The target is phosphopantetheine adenylyltransferase.

Target sequence: MIAIYPGSFDPITLGHLDIIERGSGLFEQIIVAVLCNPSKQPLFSVEKRLEQIRHCTQHLTNVTVDSFNGLTVDYAKQKQATVLLRGLRVLSDFEKELQMAHTNQTLWDGVETVFLATAKEYSFLSSSIVKEIAKFGGSVDHLVPPSILADICSSYPSP

Starting binder: DDDKPFPPKVPVFTATNVGDDDDDDDIFIIRVRRPEKGPLSKREHKKIYAEDRPKLSPSLKPLYDELFAIFLRFAESQ

Folding the sequences together gives this model.
Amino acid sequence: MIAIYPGSFDPITLGHLDIIERGSGLFEQIIVAVLCNPSKQPLFSVEKRLEQIRHCTQHLTNVTVDSFNGLTVDYAKQKQATVLLRGLRVLSDFEKELQMAHTNQTLWDGVETVFLATAKEYSFLSSSIVKEIAKFGGSVDHLVPPSILADICSSYPSP
Amino acid sequence: DDDKPFPPKVPVFTATNVGDDDDDDDIFIIRVRRPEKGPLSKREHKKIYAEDRPKLSPSLKPLYDELFAIFLRFAESQ
């Protein structure tokens, strides 16, 4: 089965990488799919995010990286991927995730949603938290893949 | 009425963990998928819950209980 792991990945975190690595053992293929959202001002361009993700997943032979616009379920259908892979961080997210899973299933009844619980040490980790810490000069080297630390430091003014 | 099926397309909620007796390999997996034979009733969802729960590692049971409660609230709101 082919799984889509959708997200902004702005930036990719160790929480995302954990889900990708664990998912790579469960599915024949994973497509890490960067959503293009023109109404947001991302920290990194789509092209930069694709580069970052490819670099930190290059050790996984069944993982590919792509970008898409529009509905995730339409992209999944186009790729003949019947699984939407999601991380489950906190319980407050789960009701919203169920609403999304239900909506996607009404749009294409061939799709299922699979949640993997994030590792405990990453349960509070999000791209937003990484950006907030870096913005105020905090260290994020325990929160992101090492290969993107320079990119993050370059994006914020020197302390 | 616990025997009345939920509205069409209310999904099925199942849980498993993948791992052997060595607990450093446990992966907690939640599947939300289309029911094969049409929508299930509350009683049928509770039966799945009762079948899945004993198979989970003890440390995962409290999390699963909370997730199932959230799922039932969602299903009842449809």
């Amino acid at each position: 089965m082919i799984a889509i792991y959708p997200g902004s990945f702005d930036p990719i975190t160790l929480g995302h990488l954990d889900i990708i690595e664990r998912g790579s053992g469960l599915f024949e293929q994973i497509i890490v799919a960067v959503l293009c959202n023109p109404s947001k001002q991302p920290l990194f361009s789509v092209e930069k995010r694709l580069e970052q993700i490819r670099h930190c997943t290059q050790h996984l032979t069944n993982v590919t990286v792509d970008s898409f616009n529009g509905l995730t379920v339409d992209y999944a259908k186009q790729k003949q991927a019947t699984v939407l892979l999601r991380g489950l961080r906190v319980l407050s997210d789960f009701e919203k995730e169920l609403q999304m899973a239900h909506t996607n299933q009404t749009l294409w009844d061939g799709v299922e949603t699979v949640f993997l619980a994030t590792a405990k040490e990453y349960s509070f980790l999000s791209s937003s938290i990484v950006k907030e810490i870096a913005k105020f000069g905090g260290s994020v080297d325990h929160l992101v893949p090492p290969s993107i630390l320079a990119d993050i430091c370059s994006s914020y003014p020197s302390p | 009425d616990d025997d009345k099926p939920f509205p069409p397309k209310v999904p099925v909620f199942t849980a498993t963990n993948v791992g052997d007796d060595d607990d450093d390999d446990d992966i907690f997996i939640i599947r939300v998928r289309r029911p094969e034979k049409g929508p299930l009733s509350k009683r049928e969802h509770k039966k799945i819950y009762a079948e899945d729960r004993p198979k989970l590692s003890p440390s995962l049971k409290p999390l699963y209980d909370e997730l199932f409660a959230i799922f039932l609230r969602f299903a009842e709101s449809q």

All structures and outcomes here are computed, so experiments might show different effects on binding.

## Trial 1: position 70

Problem: What happens with I to G at position 70, in the binder's second helix?

Solution: Predicted affinity holds about level, and the start remains the incumbent. I70 rests against target L91, F94 and E95, whereas G only grazes E95 and L98. The contacts do not explain why this loss costs so little.

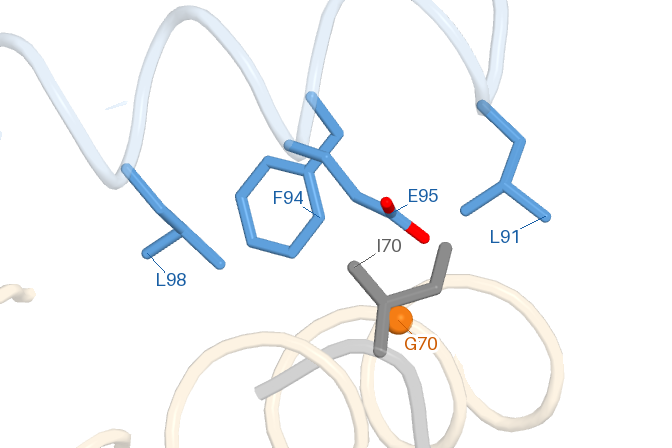
I to G at position 70, with the old side chain gray, the new one orange, and target L91, F94, E95 and L98 blue. Only one of the repeated predictions is pictured each time, with dashes for its possible hydrogen bonds; the text follows the consensus of the predictions, so the two can differ.

## Trial 2: position 30

Problem: How does I to R at position 30, in the binder's second strand, fare?

Solution: It is far inferior by the score. I30 lies against target F115 and shares a backbone hydrogen bond with it. The variant cannot be placed reliably, perhaps because a long, charged side chain suits this aromatic surface poorly.

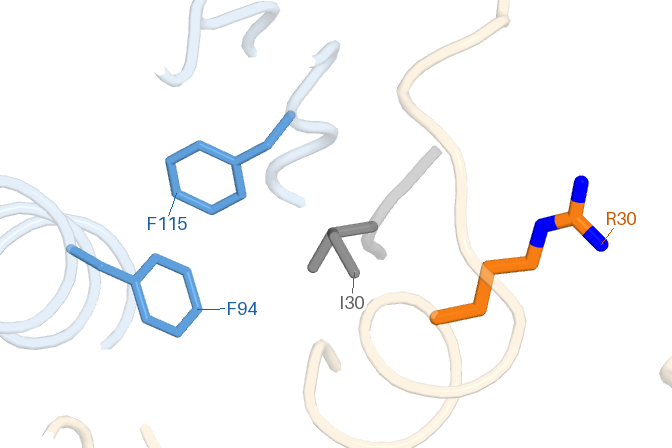
I to R at position 30, overlaid on the earlier pose beside target F94 and F115.

## Trial 3: position 32

Problem: Farther along that strand, what does V to E at position 32 do?

Solution: Predicted affinity falls steeply. V32 nestles against target L98 and F115 while its backbone pairs with T113. With E, no dependable binding arrangement emerges, plausibly because burying a charge among nonpolar groups is costly.

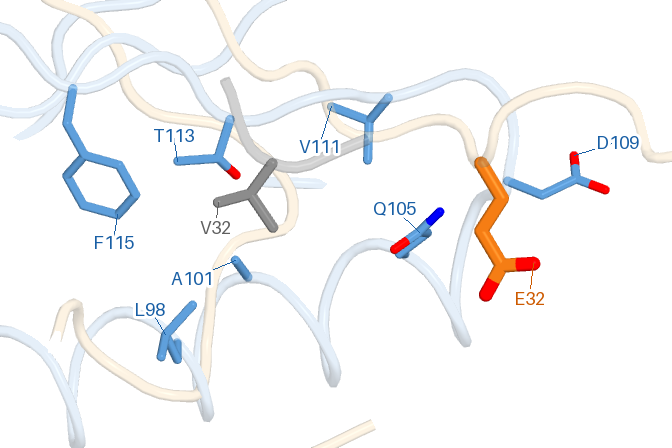
V to E at position 32, superimposed on the earlier pose near target L98, T113 and F115.

## Trial 4: position 71

Problem: What follows from F to R at position 71, in the second helix?

Solution: The variant comes out far behind in the prediction, and its placement is uncertain. F71 contacts target L98, so R probably spoils a hydrophobic pairing.

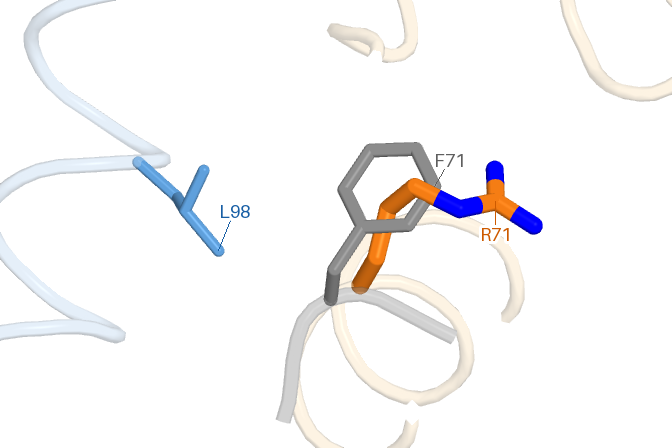
F to R at position 71, laid over the earlier pose with target L98.

## Trial 5: position 31

Problem: How does the second strand respond to R to P at position 31?

Solution: Predicted affinity falls sharply. R31 forms a salt bridge with target E112, while the variant has no reliable pose. P removes both the charge and the backbone NH, and it may also distort the strand.

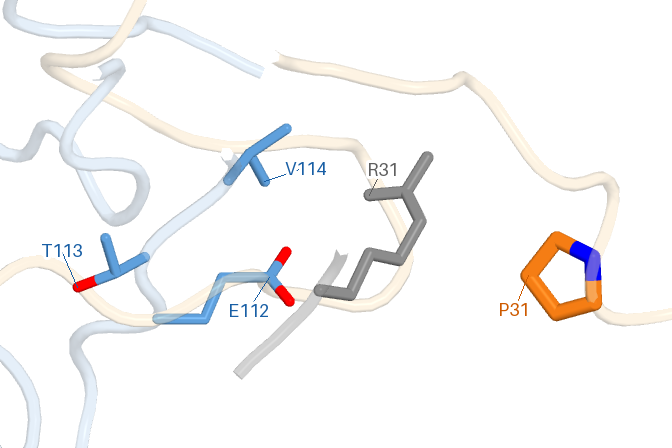
R to P at position 31, overlaid on the earlier pose along target E112, T113 and V114.

## Trial 6: position 28

Problem: What is the effect of F to L at position 28, early in the second strand?

Solution: This variant is far superior by the score and becomes the incumbent. Both residues touch target A117 and hydrogen-bond to its backbone. Binder I27 gains contact with target L116, and binder V32 gains a hydrogen bond to target Q105, which loses its contact with binder R34. The smaller L may let the strand settle more snugly.

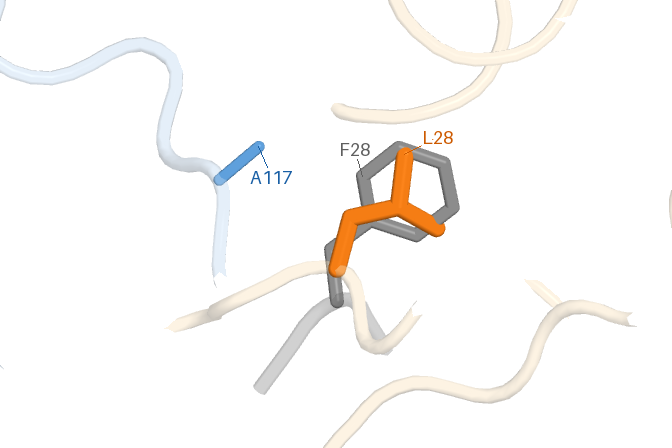
F to L at position 28, beside target A117.

## Trial 7: positions 27 and 30

Problem: What comes of pairing I to D at position 27 with I to V at position 30, both in the second strand?

Solution: The pair lands far behind the incumbent in the prediction. I27 leans on target R22 and L116; D forms a salt bridge with R22 but leaves L116. V30 retains both interactions with target F115. Lost hydrophobic contact is a plausible cause, though neither substitution is isolated.

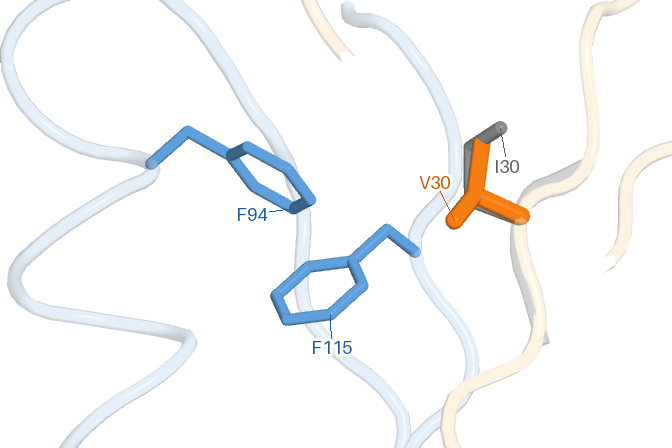
I to V at position 30, near target F94 and F115.

## Trial 8: position 30

Problem: Where does I to A at position 30 leave the design?

Solution: It roughly ties by the score, so the incumbent stays. A gives up side-chain contact with target F115 but keeps the backbone hydrogen bond, suggesting that strand pairing matters more here than bulk.

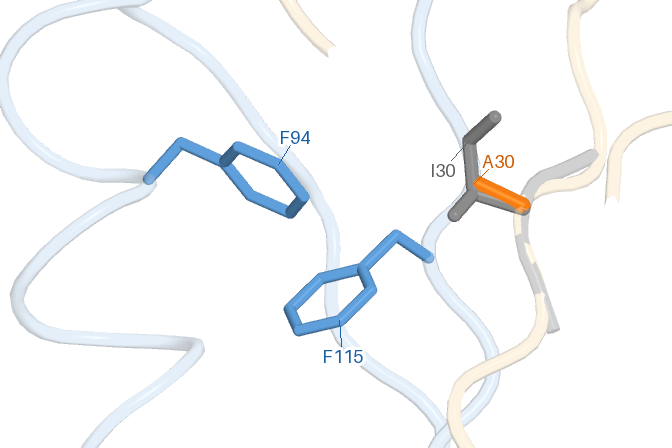
I to A at position 30, with target F94 and F115.

## Trial 9: position 27

Problem: How does I to P at position 27 compare with the incumbent?

Solution: Predicted affinity falls. P still meets target R22 but, like D, misses L116. That loss may be responsible, along with the constraint P places on a strand.

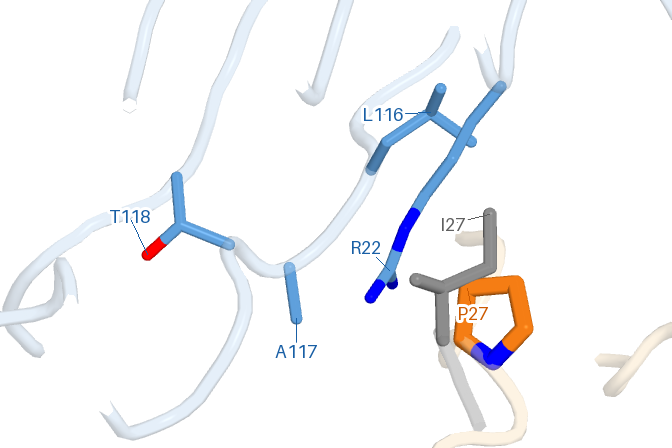
I to P at position 27, near target R22 and L116.

## Trial 10: position 32

Problem: What does V to W at position 32 bring?

Solution: The result is far inferior by the score. W keeps target L98 and the backbone bond to T113, and presses on A101, H102 and T113, but loses F115 and the bond to Q105. Binder F71 also parts from target L98. The large ring seems to crowd a site suited to a compact residue.

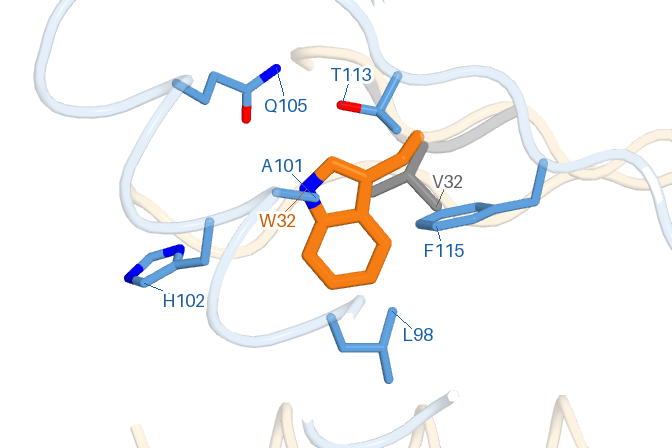
V to W at position 32, among target L98, A101, H102, Q105, T113 and F115.

## Trial 11: position 73

Problem: In the second helix, what results from R to E at position 73?

Solution: Predicted affinity is essentially unchanged, and the incumbent stands. R73 only brushes target E95, and E makes no lasting contact, so this position is probably too peripheral for its charge to matter much.

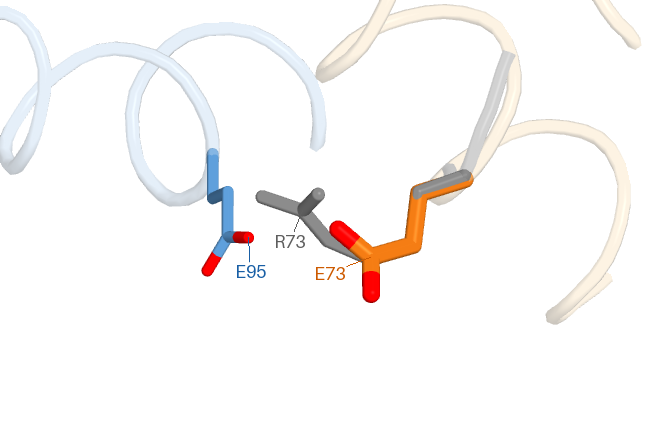
R to E at position 73, near target E95.

## Trial 12: positions 33 and 52

Problem: How do R to E at position 33, in the second strand, and D to N at position 52, in the first helix, fare together?

Solution: They come out far behind in the prediction. R33 lightly touches target Q105 and E112, whereas E puts a negative charge beside E112. Position 52 has no stable target contact either way. Repulsion is a likely explanation, but the pair leaves it unproven.

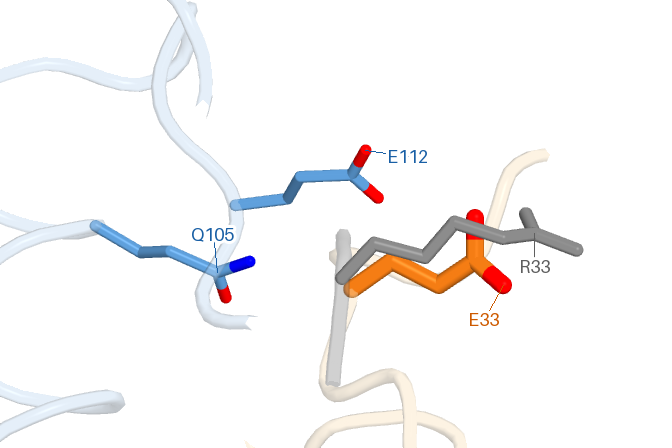
R to E at position 33, beside target Q105 and E112.

## Trial 13: positions 27 and 33

Problem: What if I to D at position 27 accompanies R to E at position 33?

Solution: Predicted affinity falls a long way. D27 makes a salt bridge with target R22 but loses L116, and binder E33 sits against the like-charged target E112. Either substitution, or both, could account for the drop.

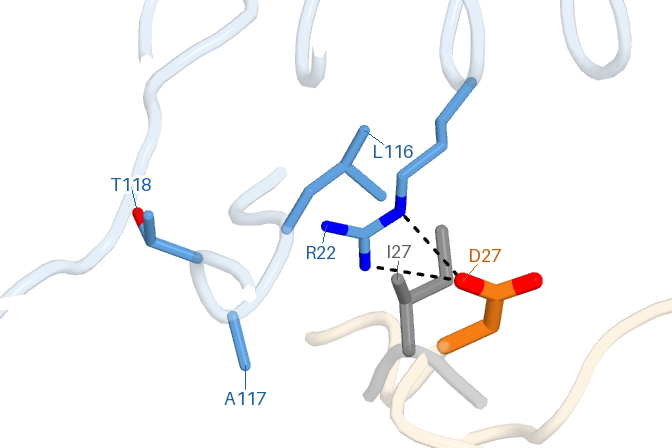
I to D at position 27, near target R22 and L116.

## Trial 14: positions 26 and 34

Problem: In the loops flanking the second strand, what do D to G at position 26 and R to P at position 34 do?

Solution: Together they come out ahead in the prediction, and both enter the incumbent. G drops the faint contacts of D26 with target R22 and T118. P gives up the salt bridge from R34 to target D109 but rests on both D109 and Q105, while binder V32 loses its bond to Q105. The P ring may steady the loop, or G may ease a turn; their contributions cannot be separated.

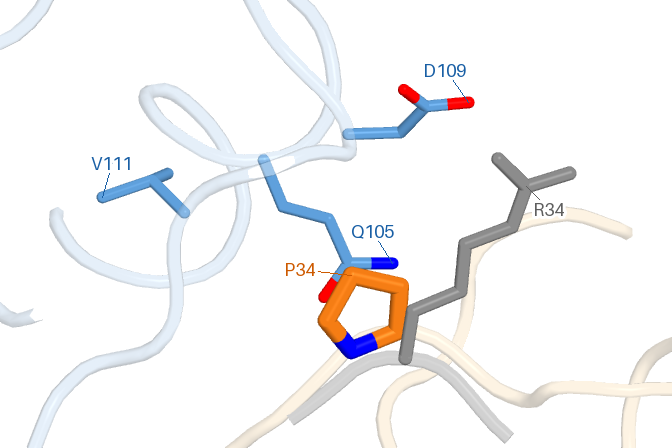
R to P at position 34, with target Q105, D109 and V111.

## Trial 15: position 2

Problem: Near the binder's N terminus, what is the effect of D to E at position 2?

Solution: The designs are about even by the score, so the incumbent is kept. Neither loop residue engages the target consistently, and the charge is the same.

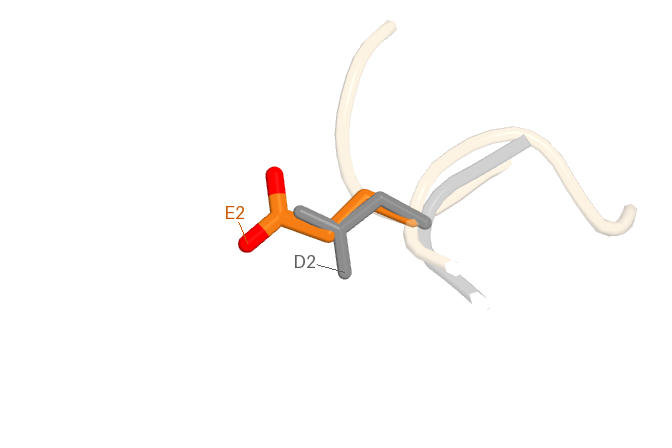
D to E at position 2, with no target residue close enough to draw.

## Trial 16: position 28

Problem: How does the prediction respond to L to G at position 28?

Solution: Predicted affinity falls heavily. The backbone hydrogen bond to target A117 disappears, and G merely skims F115, L116 and A117. Binder I27 also loses target L116. Flexible G probably loosens this end of the strand, despite new contacts elsewhere.

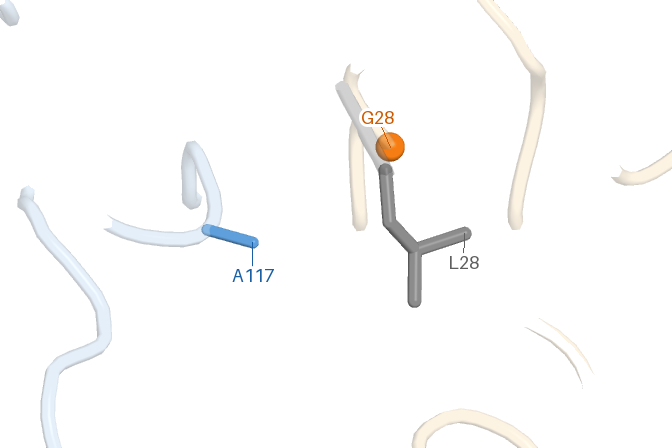
L to G at position 28, next to target A117.

## Trial 17: position 13

Problem: In the binder's first strand, what comes of F to L at position 13?

Solution: Predicted affinity rises, making this variant the incumbent. Both side chains lie against target F94, so the contacts do not explain the gain. L may simply fit more comfortably beside that ring.

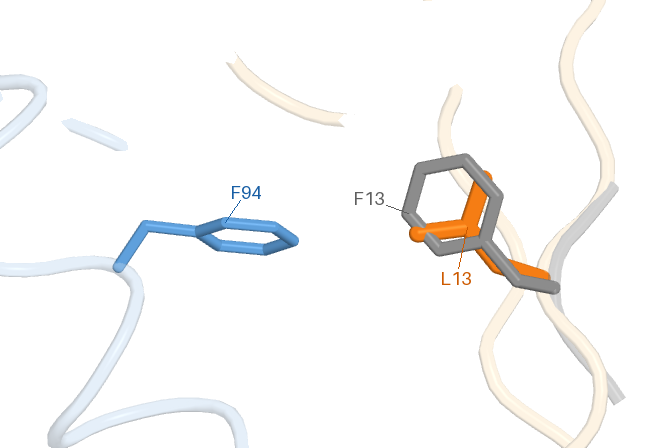
F to L at position 13, beside target F94.

## Trial 18: position 28

Problem: On this incumbent, how does L to F at position 28 fare?

Solution: It is inferior by the score. F still touches target A117 but lacks the backbone bond, while binder L13 and I27 lose target F94 and L116, respectively. Since F makes that bond in the starting design, its drawback may be how its bulk shifts its neighbors.

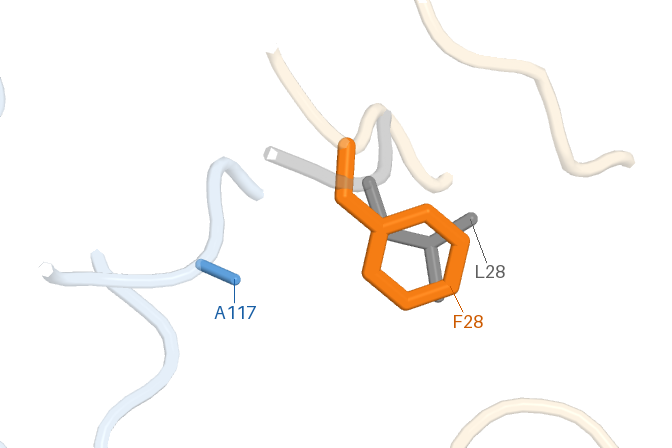
L to F at position 28, with target A117.

## Trial 19: positions 26 and 27

Problem: What happens when G to D at position 26 joins I to D at position 27?

Solution: The variant comes out far behind in the prediction, with no trustworthy placement. In the incumbent, G26 grazes target T118, and I27 contacts target R22 and L116. Adjacent acids may disrupt this contact, though neither can be blamed alone.

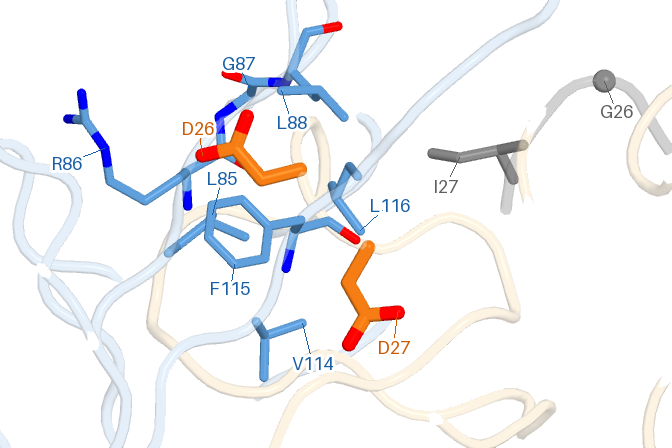
G to D at position 26 and I to D at position 27, overlaid on the earlier pose with target residues including R86, F115 and L116.

## What the predictions favor

The best design is that of trial 17, far superior to the start by the score. It carries F to L at positions 13 and 28, D to G at position 26, and R to P at position 34.

Final binder: DDDKPFPPKVPVLTATNVGDDDDDDGILIIRVRPPEKGPLSKREHKKIYAEDRPKLSPSLKPLYDELFAIFLRFAESQ

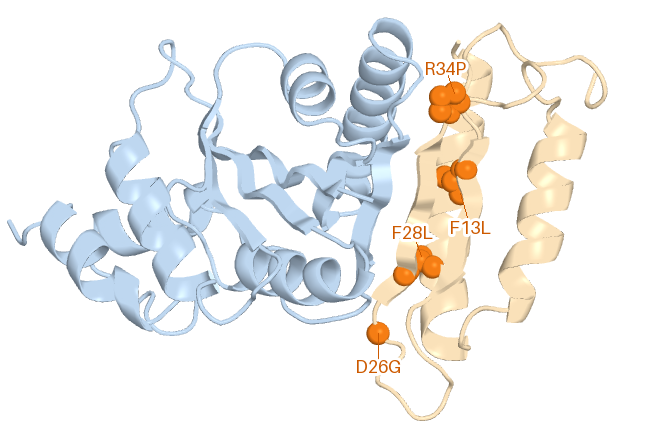
The final complex, with the target pale blue, the binder pale orange, and side chains that differ from the start as orange spheres.

The predictions favor a binder strand whose positions 28, 30 and 32 pair with the backbone of target A117, F115 and T113. Its side chains are mostly aliphatic: I27 and I29 against target L116, L in preference to F or G at 28, and a compact V at 32. Position 30 tolerates A as well as I. Binder R31 supplies a positive partner for target E112, and the binder's flanking G26 and P34 are favored as a pair.

Beside the strand, the modelled interface rests on nonpolar binder residues: L13 and L67 against target F94, and F71 and F74 against target L98. Positions 2, 70 and 73 tolerate the substitutions tried.

The predictions disfavor R at 30 or 71, E or W at 32, and P at 27 or 31. Acids at 27 and 33 also look best avoided, although they are tested only in combinations.